Nanobody mutations against a Sphingomonadales endonuclease domain-containing protein

The starting design was a 122-residue nanobody set against a helix and a neighbouring strand of its target, an endonuclease domain-containing protein from Sphingomonadales. All structures and changes in binding described here came from computation, not experiment.

Target sequence: MPTRDALLTSRARSLREQATGVEHKLWAKLRARQLMGAKFVRQFPAAGYIADFACREHMLIVELDGSQHFESAYDDVRTKALEAQSYTVLRFWNRDVIDNLEGVIGAIEAALLLAVQRWEERHKAGIGERAADD

Starting nanobody: QVQLQESGGGLVQAGDSLRLSCTTSGSLFRFFSMGWFRQAPGEEREFGASINPFGSTDYADSVKGRFTISRDNAKNTVYLQMNSLKAEDTAVYYCAAVLGTAGRNRYYYDYWGQGTQVTVSS

Predicted starting complex, target first:
């Protein structure tokens, strides 16, 4: 008979496999700088958490969430920690990626456009370093 | 730039209806999730309702069945229809916006209006 730990591990694996399919669907549109030339990476460590996708150049994190439930205190702490490190955090439900990928991509493009505007304002004013490379 | 402007607040009697509006600047409205929050004197700002870019809505239990959130992307406007108003609905109502999926937590929202007062008296 499986132990309590083995049952929890099996459930976690099953949930990861469902989320991985949706992550692959979005990654197919983000990879290889194909979205506005932005470099996205997967499973990006930031602020003590692992983000689903990140564009470091524009300080943008994209998170996929399969939960339809109320937000937890953990999600609040996570978001605040990432934002304290100057990341903009976008969240999408897994079903929105499945049912409306074009709209999800449009929102990510909108976030990139706003990030470029902020960089141009800082660069013109000369008051901050660019978030460069990697 | 994203700017939010609320309108439609005022003084009404218990049992009345009121419709709030929030207009956003710029061409990106269709990609924003929109929320309405409210804050009574001495209280923390609390979630009322939200609508994502794809039409999905969420409501706090205290307003479910009485309030309806809706959006008109052609007018860059989100609405809150408030029916069967009660004295406990008295608050400053804030419009909020974020790219992507919204939640009930005010810390997920990046853009806020200045608020509109709703007062419900007997």
């Amino acid at each position: 008979m499986p132990t309590r730990d083995a049952l929890l591990t099996s459930r976690a694996r099953s949930l990861r496999e469902q989320a991985t399919g949706v992550e692959h669907k979005l990654w197919a549109k983000l990879r290889a700088r194909q979205l506005m030339g932005a470099k996205f990476v997967r499973q990006f460590p930031a602020a003590g958490y692992i983000a689903d996708f990140a564009c470091r150049e524009h300080m943008l994190i994209v998170e996929l969430d399969g939960s339809q439930h109320f937000e937890s205190a953990y999600d609040d702490v996570r978001t605040k920690a990432l934002e304290a490190q100057s990341y903009t955090v976008l969240r999408f439900w897994n079903r929105d990626v499945i049912d409306n990928l074009e709209g999800v991509i449009g929102a990510i493009e909108a976030a990139l456009l706003l990030a470029v505007q902020r960089w141009e304002e800082r660069h013109k004013a000369g008051i901050g370093e660019r978030a460069a490379d990697d | 730039q994203v700017q939010l402007q609320e309108s439609g607040g005022g003084l009404v009697q218990a049992g009345d209806s009121l419709r709030l509006s929030c207009t956003t600047s710029g061409s990106l409205f269709r990609f924003f999730s929109m929320g309405w929050f409210r804050q009574a004197p001495g209280e923390e700002r609390e979630f009322g309702a939200s609508i994502n870019p794809f039409g999905s809505t969420d409501y706090a239990d205290s307003v479910k069945g009485r309030f309806t959130i809706s959006r008109d992307n052609a007018k860059n406007t989100v609405y809150l229809q408030m029916n069967s108003l009660k004295a406990e609905d008295t608050a400053v109502y804030y419009c909020a916006a974020v790219l992507g999926t919204a939640g009930r937590n005010r810390y997920y929202y990046d853009y806020w209006g200045q608020g509109t007062q709703v007062t419900v008296s007997s």

With residues numbered sequentially along each chain, the binder's CDR1 residues L28 and F31 covered the target helix around G106, A107, A110 and L114, while F54 in CDR2 lay against target N100 and G103. In CDR3, L99 rested on target L90, A110 and A111, and T101 hydrogen-bonded to the strand backbone at R91 and W93. Further along that loop, N105 hydrogen-bonded to target D76, Y107 lay against K80, Y108 lay against R91, and D110 sat near the similarly charged E83. Each trial mutated the parent sequence, meaning the best design up to that point.

Trial 1. Against the starting design, D58G was predicted to make a better binder. Neither side chain nor backbone at this CDR2 position held a stable contact with the target, so the effect was presumably indirect, perhaps through a more flexible loop. Binder F54 gained target F92 and V104, and binder G103 made a backbone hydrogen bond to target E71, although T101 lost its bond to the W93 backbone. D58G was carried forward.

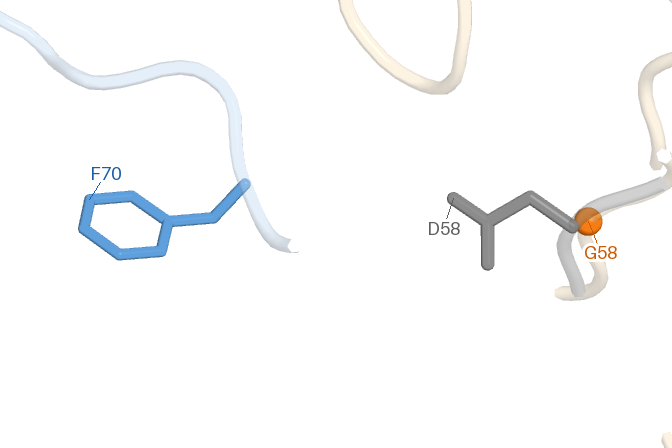
D58G near target F70, with the old side chain in gray, the new in orange and target residues in blue. Only one of the repeated predictions is pictured each time, with dashes for its possible hydrogen bonds; the discussion ignores those that don't recur across predictions.

Trial 2. Y111Q had essentially no effect on predicted binding. The CDR3 tyrosine had hydrogen-bonded to target R118, whereas glutamine found no lasting partner. Binder Y108 also lost target E71, and binder D110 no longer sat near E83. Either the R118 bond was worth little or relief of that repulsion offset it. The parent sequence was kept.

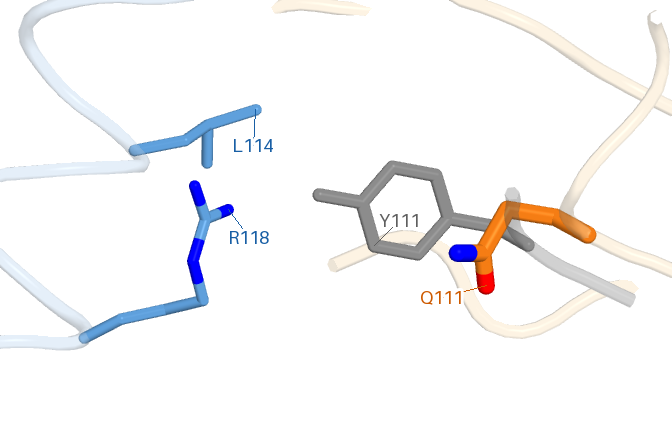
Y111Q with target L114 and R118.

Trial 3. With R104K/Y108W in CDR3, the binder's modelled hold on the target stayed about the same. The backbone hydrogen bonds from binder positions 103 and 104 to target E71 disappeared. Tryptophan kept the tyrosine's contact with target R91 but exchanged E71 and T79 for D75. This stretch of loop seemed to tolerate chemically similar side chains, and neither mutation was adopted.

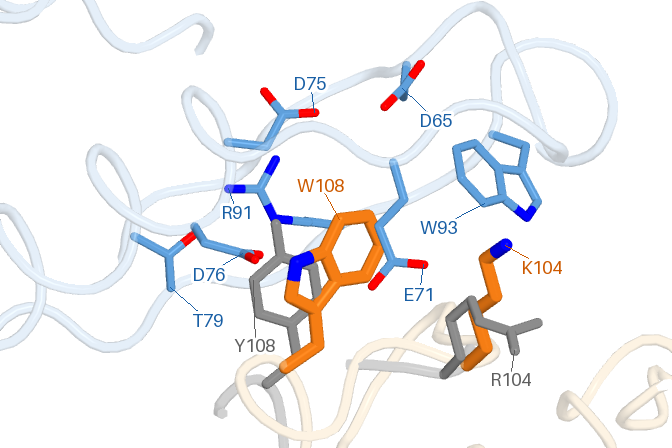
R104K/Y108W with target E71, D75, T79 and R91.

Trial 4. F32I/Y111F, set beside the parent sequence, came out far worse in the prediction. F32 in CDR1 had only grazed target L114, and isoleucine made no stable contact. Phenylalanine at 111 lacked the hydroxyl for the R118 bond and just brushed L114. Binder G103 and Y108 lost target E71, while T101 gained a hydrogen bond to D96. Since losing the R118 bond had been tolerated in trial 2, suspicion fell on F32I, though this pair could not prove it.

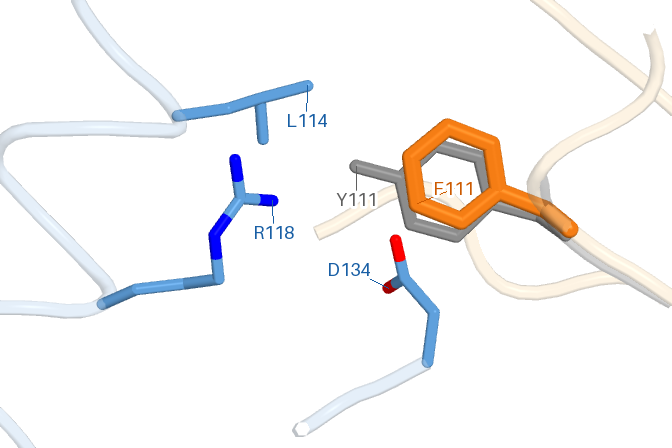
Y111F with target L114 and R118.

Trial 5. L99H was predicted to leave the nanobody a poorer binder than its parent. The leucine had lain against target A110, A111 and L114. Histidine kept the alanines, lost L114, reached L90 and A107, and hydrogen-bonded to the A107 backbone. Elsewhere, binder N52 and Y108 gained hydrogen bonds, but L28 lost target A110. The new bonds probably could not repay the cost of placing a polar ring in a nonpolar patch, and leucine stayed.

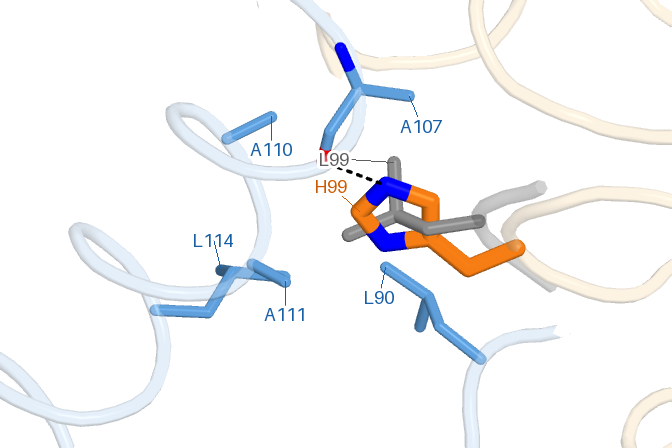
L99H with target L90, A107, A110, A111 and L114.

Trial 6. T101R/Y108D improved predicted binding. Arginine preserved the backbone pairing with target R91 and the contact with W93, and its long, charged side chain added salt bridges to D65 and D75, despite lying close to the positive R91. Aspartate at 108 gave up the tyrosine's contacts with target E71, T79 and R91 and sat unfavorably near D76. Binder L99 gained target A107, while F54 lost F92 and V104. The salt bridges were the likeliest source of the gain, but the mutations were not separated, and both were carried forward.

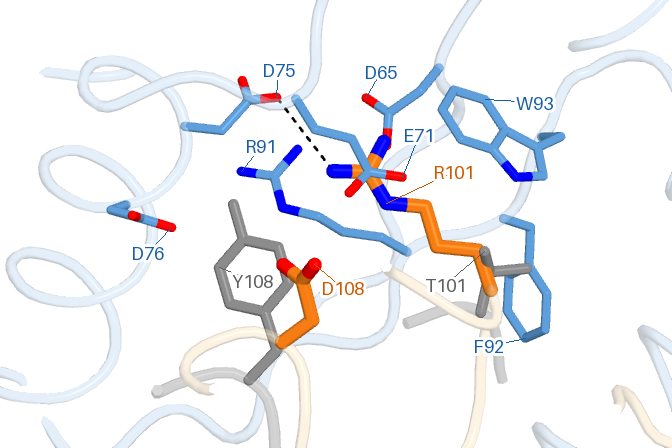
T101R/Y108D with target D65, D75, D76, R91 and W93.

Trial 7. With F32P/L99I, the binder's hold was expected to loosen sharply. The complex could not be modelled reliably, so there were no new contacts to read. Proline may have distorted CDR1, or the β-branched isoleucine may have fitted poorly where leucine had met target L90, A107, A110 and A111. Both were discarded.

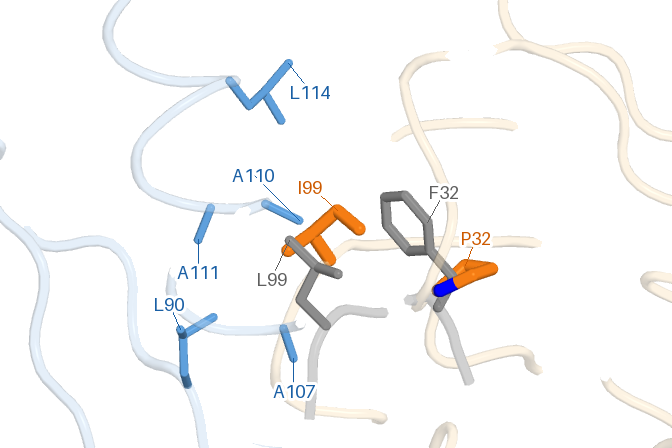
F32P/L99I with target L90, A107, A110, A111 and L114.

Trial 8. For N52R against the parent sequence, the computed result was far worse. This CDR2 asparagine had made only marginal contact with target D96, and arginine formed a salt bridge to it. The contacts did not explain the loss; possibly the larger side chain strained the loop. Asparagine was retained.

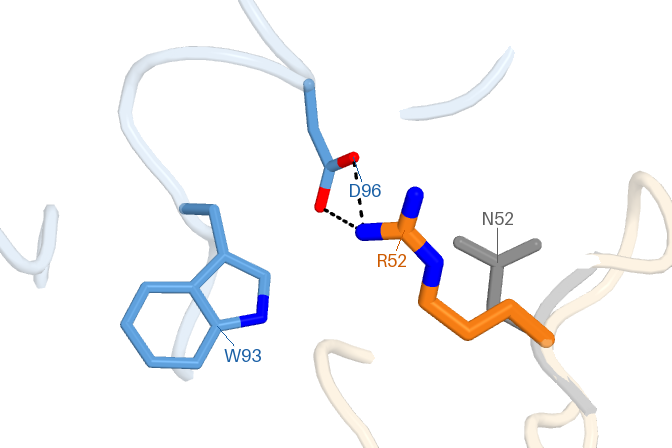
N52R with target W93 and D96.

Trial 9. Relative to the parent, L28F/R101V was predicted to give a poorer binder. Phenylalanine kept the leucine's contacts with target A110 and L114 and added L113. Valine preserved the backbone pairing with target R91 and lay against R91, F92 and W93, but could not bridge to D65 or D75. Binder F54 regained F92 and V104, while framework V2 lost L114 and L99 lost A107. The extra hydrophobic contact apparently did not replace the salt bridges, although L28F may have had its own cost. The parent stood.

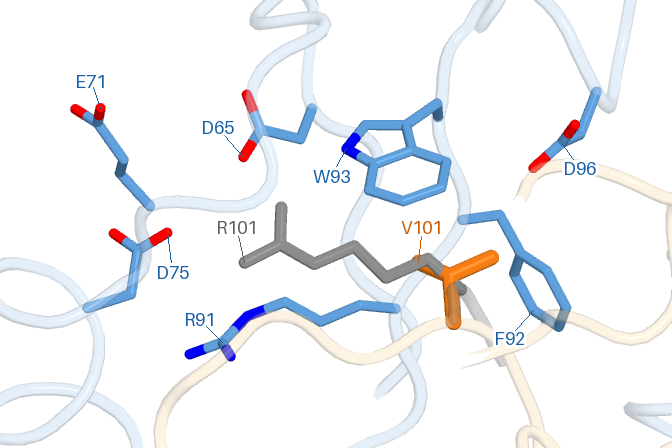
R101V with target D65, D75, R91, F92 and W93.

Trial 10. G100V/R101E greatly weakened predicted binding and left no trustworthy model of the complex. Binder G100 had skimmed target R91 and F92, where a valine might crowd the strand. Glutamate at 101 would bring negative charge toward target D65 and D75, the arginine's former partners. Either could have been responsible, and neither was kept.

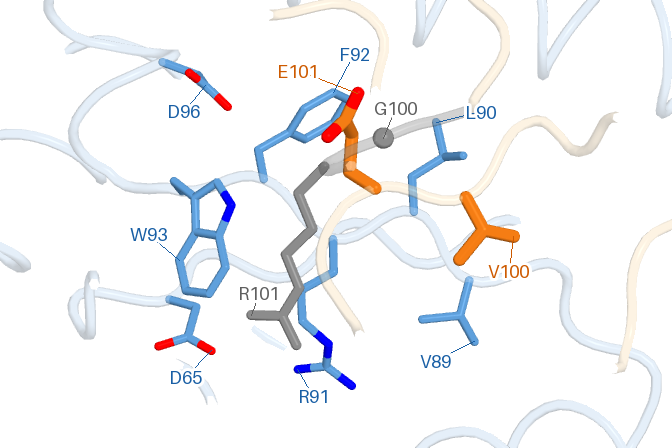
G100V/R101E with target D65, R91, F92 and W93.

Trial 11. With F32I alone, the expected hold on the target loosened drastically, and the binder could not be placed with confidence. The phenylalanine's slight contact with target L114 hardly accounted for this, so its ring more likely supported the binder's own loops. The result also suggested that F32I could explain trial 4, and that position 32 contributed in trial 7. F32 stayed.

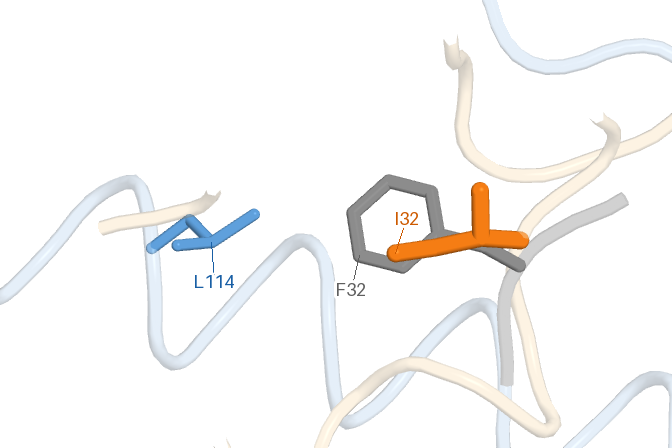
F32I with target L114.

Trial 12. P53Q/D108R, compared with the parent sequence, came out better in the model. In CDR2, the proline had had no stable target contact, whereas glutamine hydrogen-bonded to the backbone of target G103. Arginine at 108 removed the negative charge near target D76 and lay against R91. Binder R101 gained target F92, and N105 made a backbone hydrogen bond to E71. Both the glutamine's bond and the relieved repulsion were plausible contributors, and the pair was carried forward.

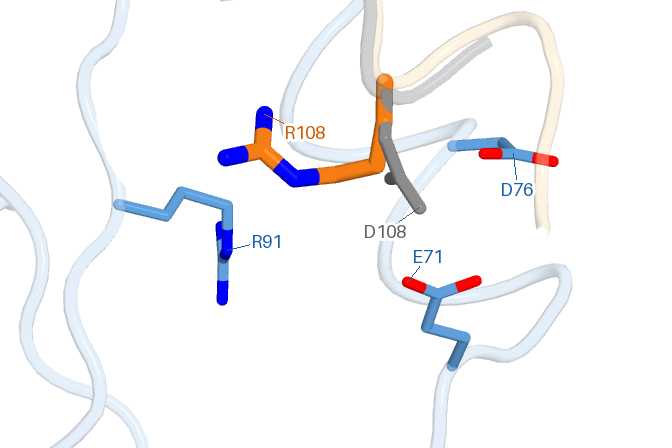
D108R with target E71, D76 and R91.

Trial 13. F32M/D110A was predicted to leave a poorer binder than the parent. Methionine lost the light contact with target L114. Alanine removed the repulsion with target E83, but the backbone hydrogen bonds from binder R104 and N105 to E71 also vanished. The loss fitted a structural role for F32, although the aspartate might also have helped shape CDR3. Neither mutation was retained.

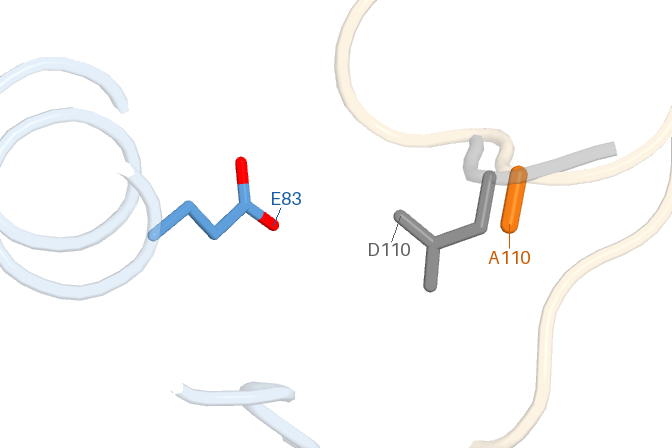
D110A with target E83.

Trial 14. L28K/R108Y weakened binding in the prediction. Lysine kept target A110 but lost L114, putting a charge on a hydrophobic helix face. Tyrosine lay against target R91 much as arginine had. The visible loss was thus at position 28, though removing a positive charge near the target's acidic residues may also have mattered. The parent was unchanged.

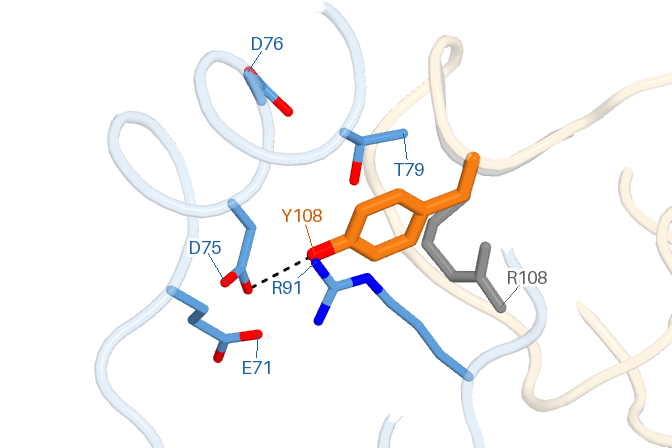
R108Y with target E71, D75, D76 and R91.

Trial 15. With R101K/G103V, the modelled hold stayed roughly level. R101 had by now been bridging to target E71 as well as D65 and D75. Lysine kept only the D65 bridge, along with the backbone pairing and the contacts with R91, F92 and W93. Valine at binder position 103 lost the glycine's slight contact with E71. Meanwhile, binder R108 left R91 for T79 and a salt bridge with E83, which may have compensated. The parent was kept.

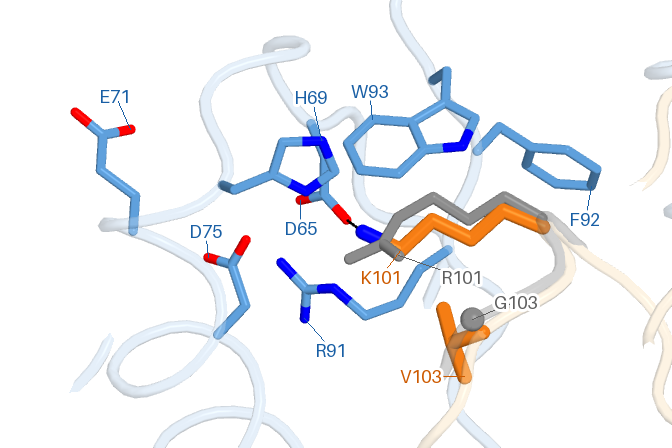
R101K/G103V with target D65, E71, D75, R91 and W93.

Trial 16. For F31I/Y107H versus the parent sequence, the prediction was far worse, with no dependable placement of the binder. F31 had covered target G106, A107 and A110, whose small size leaves a flat surface suited to an aromatic ring, and binder Y107 had lain against target K80. Smaller replacements might have undermined either contact, and both were dropped.

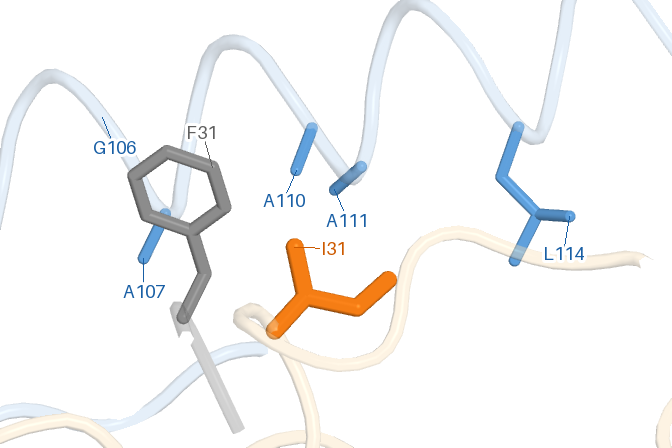
F31I with target G106, A107 and A110.

Trial 17. Against the parent, R101S/R108Y was predicted to make a poorer binder. Serine kept the backbone pairing with target R91 and hydrogen-bonded to D96 and the W93 backbone, but lost the salt bridges. Tyrosine stayed against R91 and added a hydrogen bond to target D75. Binder F31 lost target A107, and F54 lost D96. Neutral hydrogen bonds seemed a poor substitute for positive charge here, though the cost could not be divided between the positions. Neither mutation was kept.

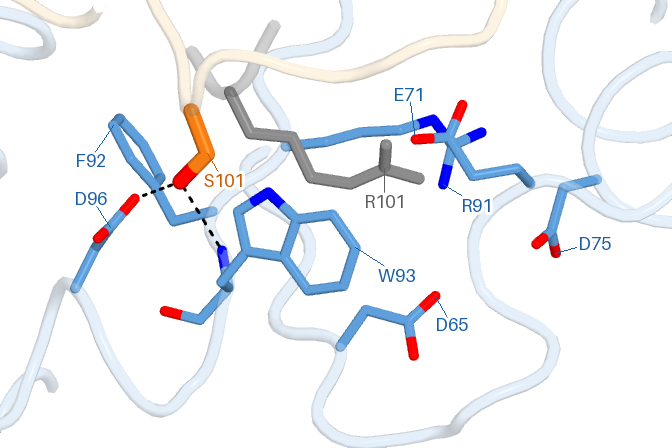
R101S with target D65, E71, D75, R91, W93 and D96.

The best design overall was the one from trial 12, which differed from the start by P53Q/D58G/T101R/Y108R. It had a confidently modelled interface and was predicted to bind far better than the starting design.

Final nanobody: QVQLQESGGGLVQAGDSLRLSCTTSGSLFRFFSMGWFRQAPGEEREFGASINQFGSTGYADSVKGRFTISRDNAKNTVYLQMNSLKAEDTAVYYCAAVLGRAGRNRYRYDYWGQGTQVTVSS

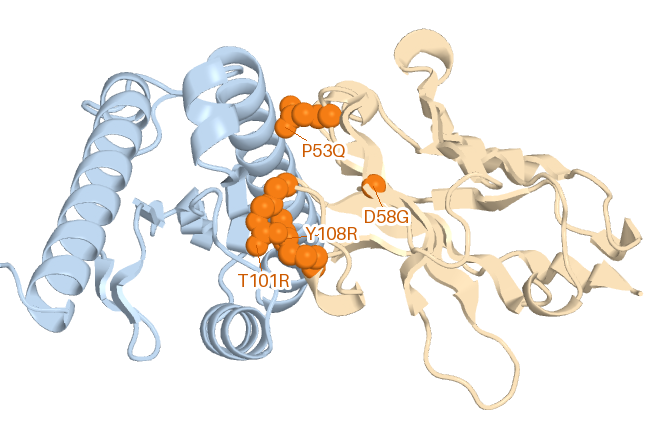
The whole final complex, with the target in pale blue, the binder in pale orange and the side chains that differ from the start as orange spheres.

The predictions favored a binder that met the target's helix with nonpolar side chains and its acidic patch with positive charge. Binder L28, F31 and L99 covered the surface from target G106 to L114, with the clearest evidence for leucine at 99. Position 101 paired with the R91 backbone, and an arginine there reached target D65, E71 and D75; lysine was comparable in the one combination tried. Arginine at 108 and glutamine at 53, which bonded to the target G103 backbone, were favored as a pair. Glycine at 58 and phenylalanine at 32 appeared to help indirectly.

The predictions argued against replacing binder F32, putting histidine at 99 or putting arginine at 52. Less certainly, because other mutations accompanied them, they disfavored a charge at 28, a bulkier residue at 100, loss of the ring at 31 and loss of positive charge at 101. A new hydrogen bond or salt bridge was not enough by itself to improve predicted binding.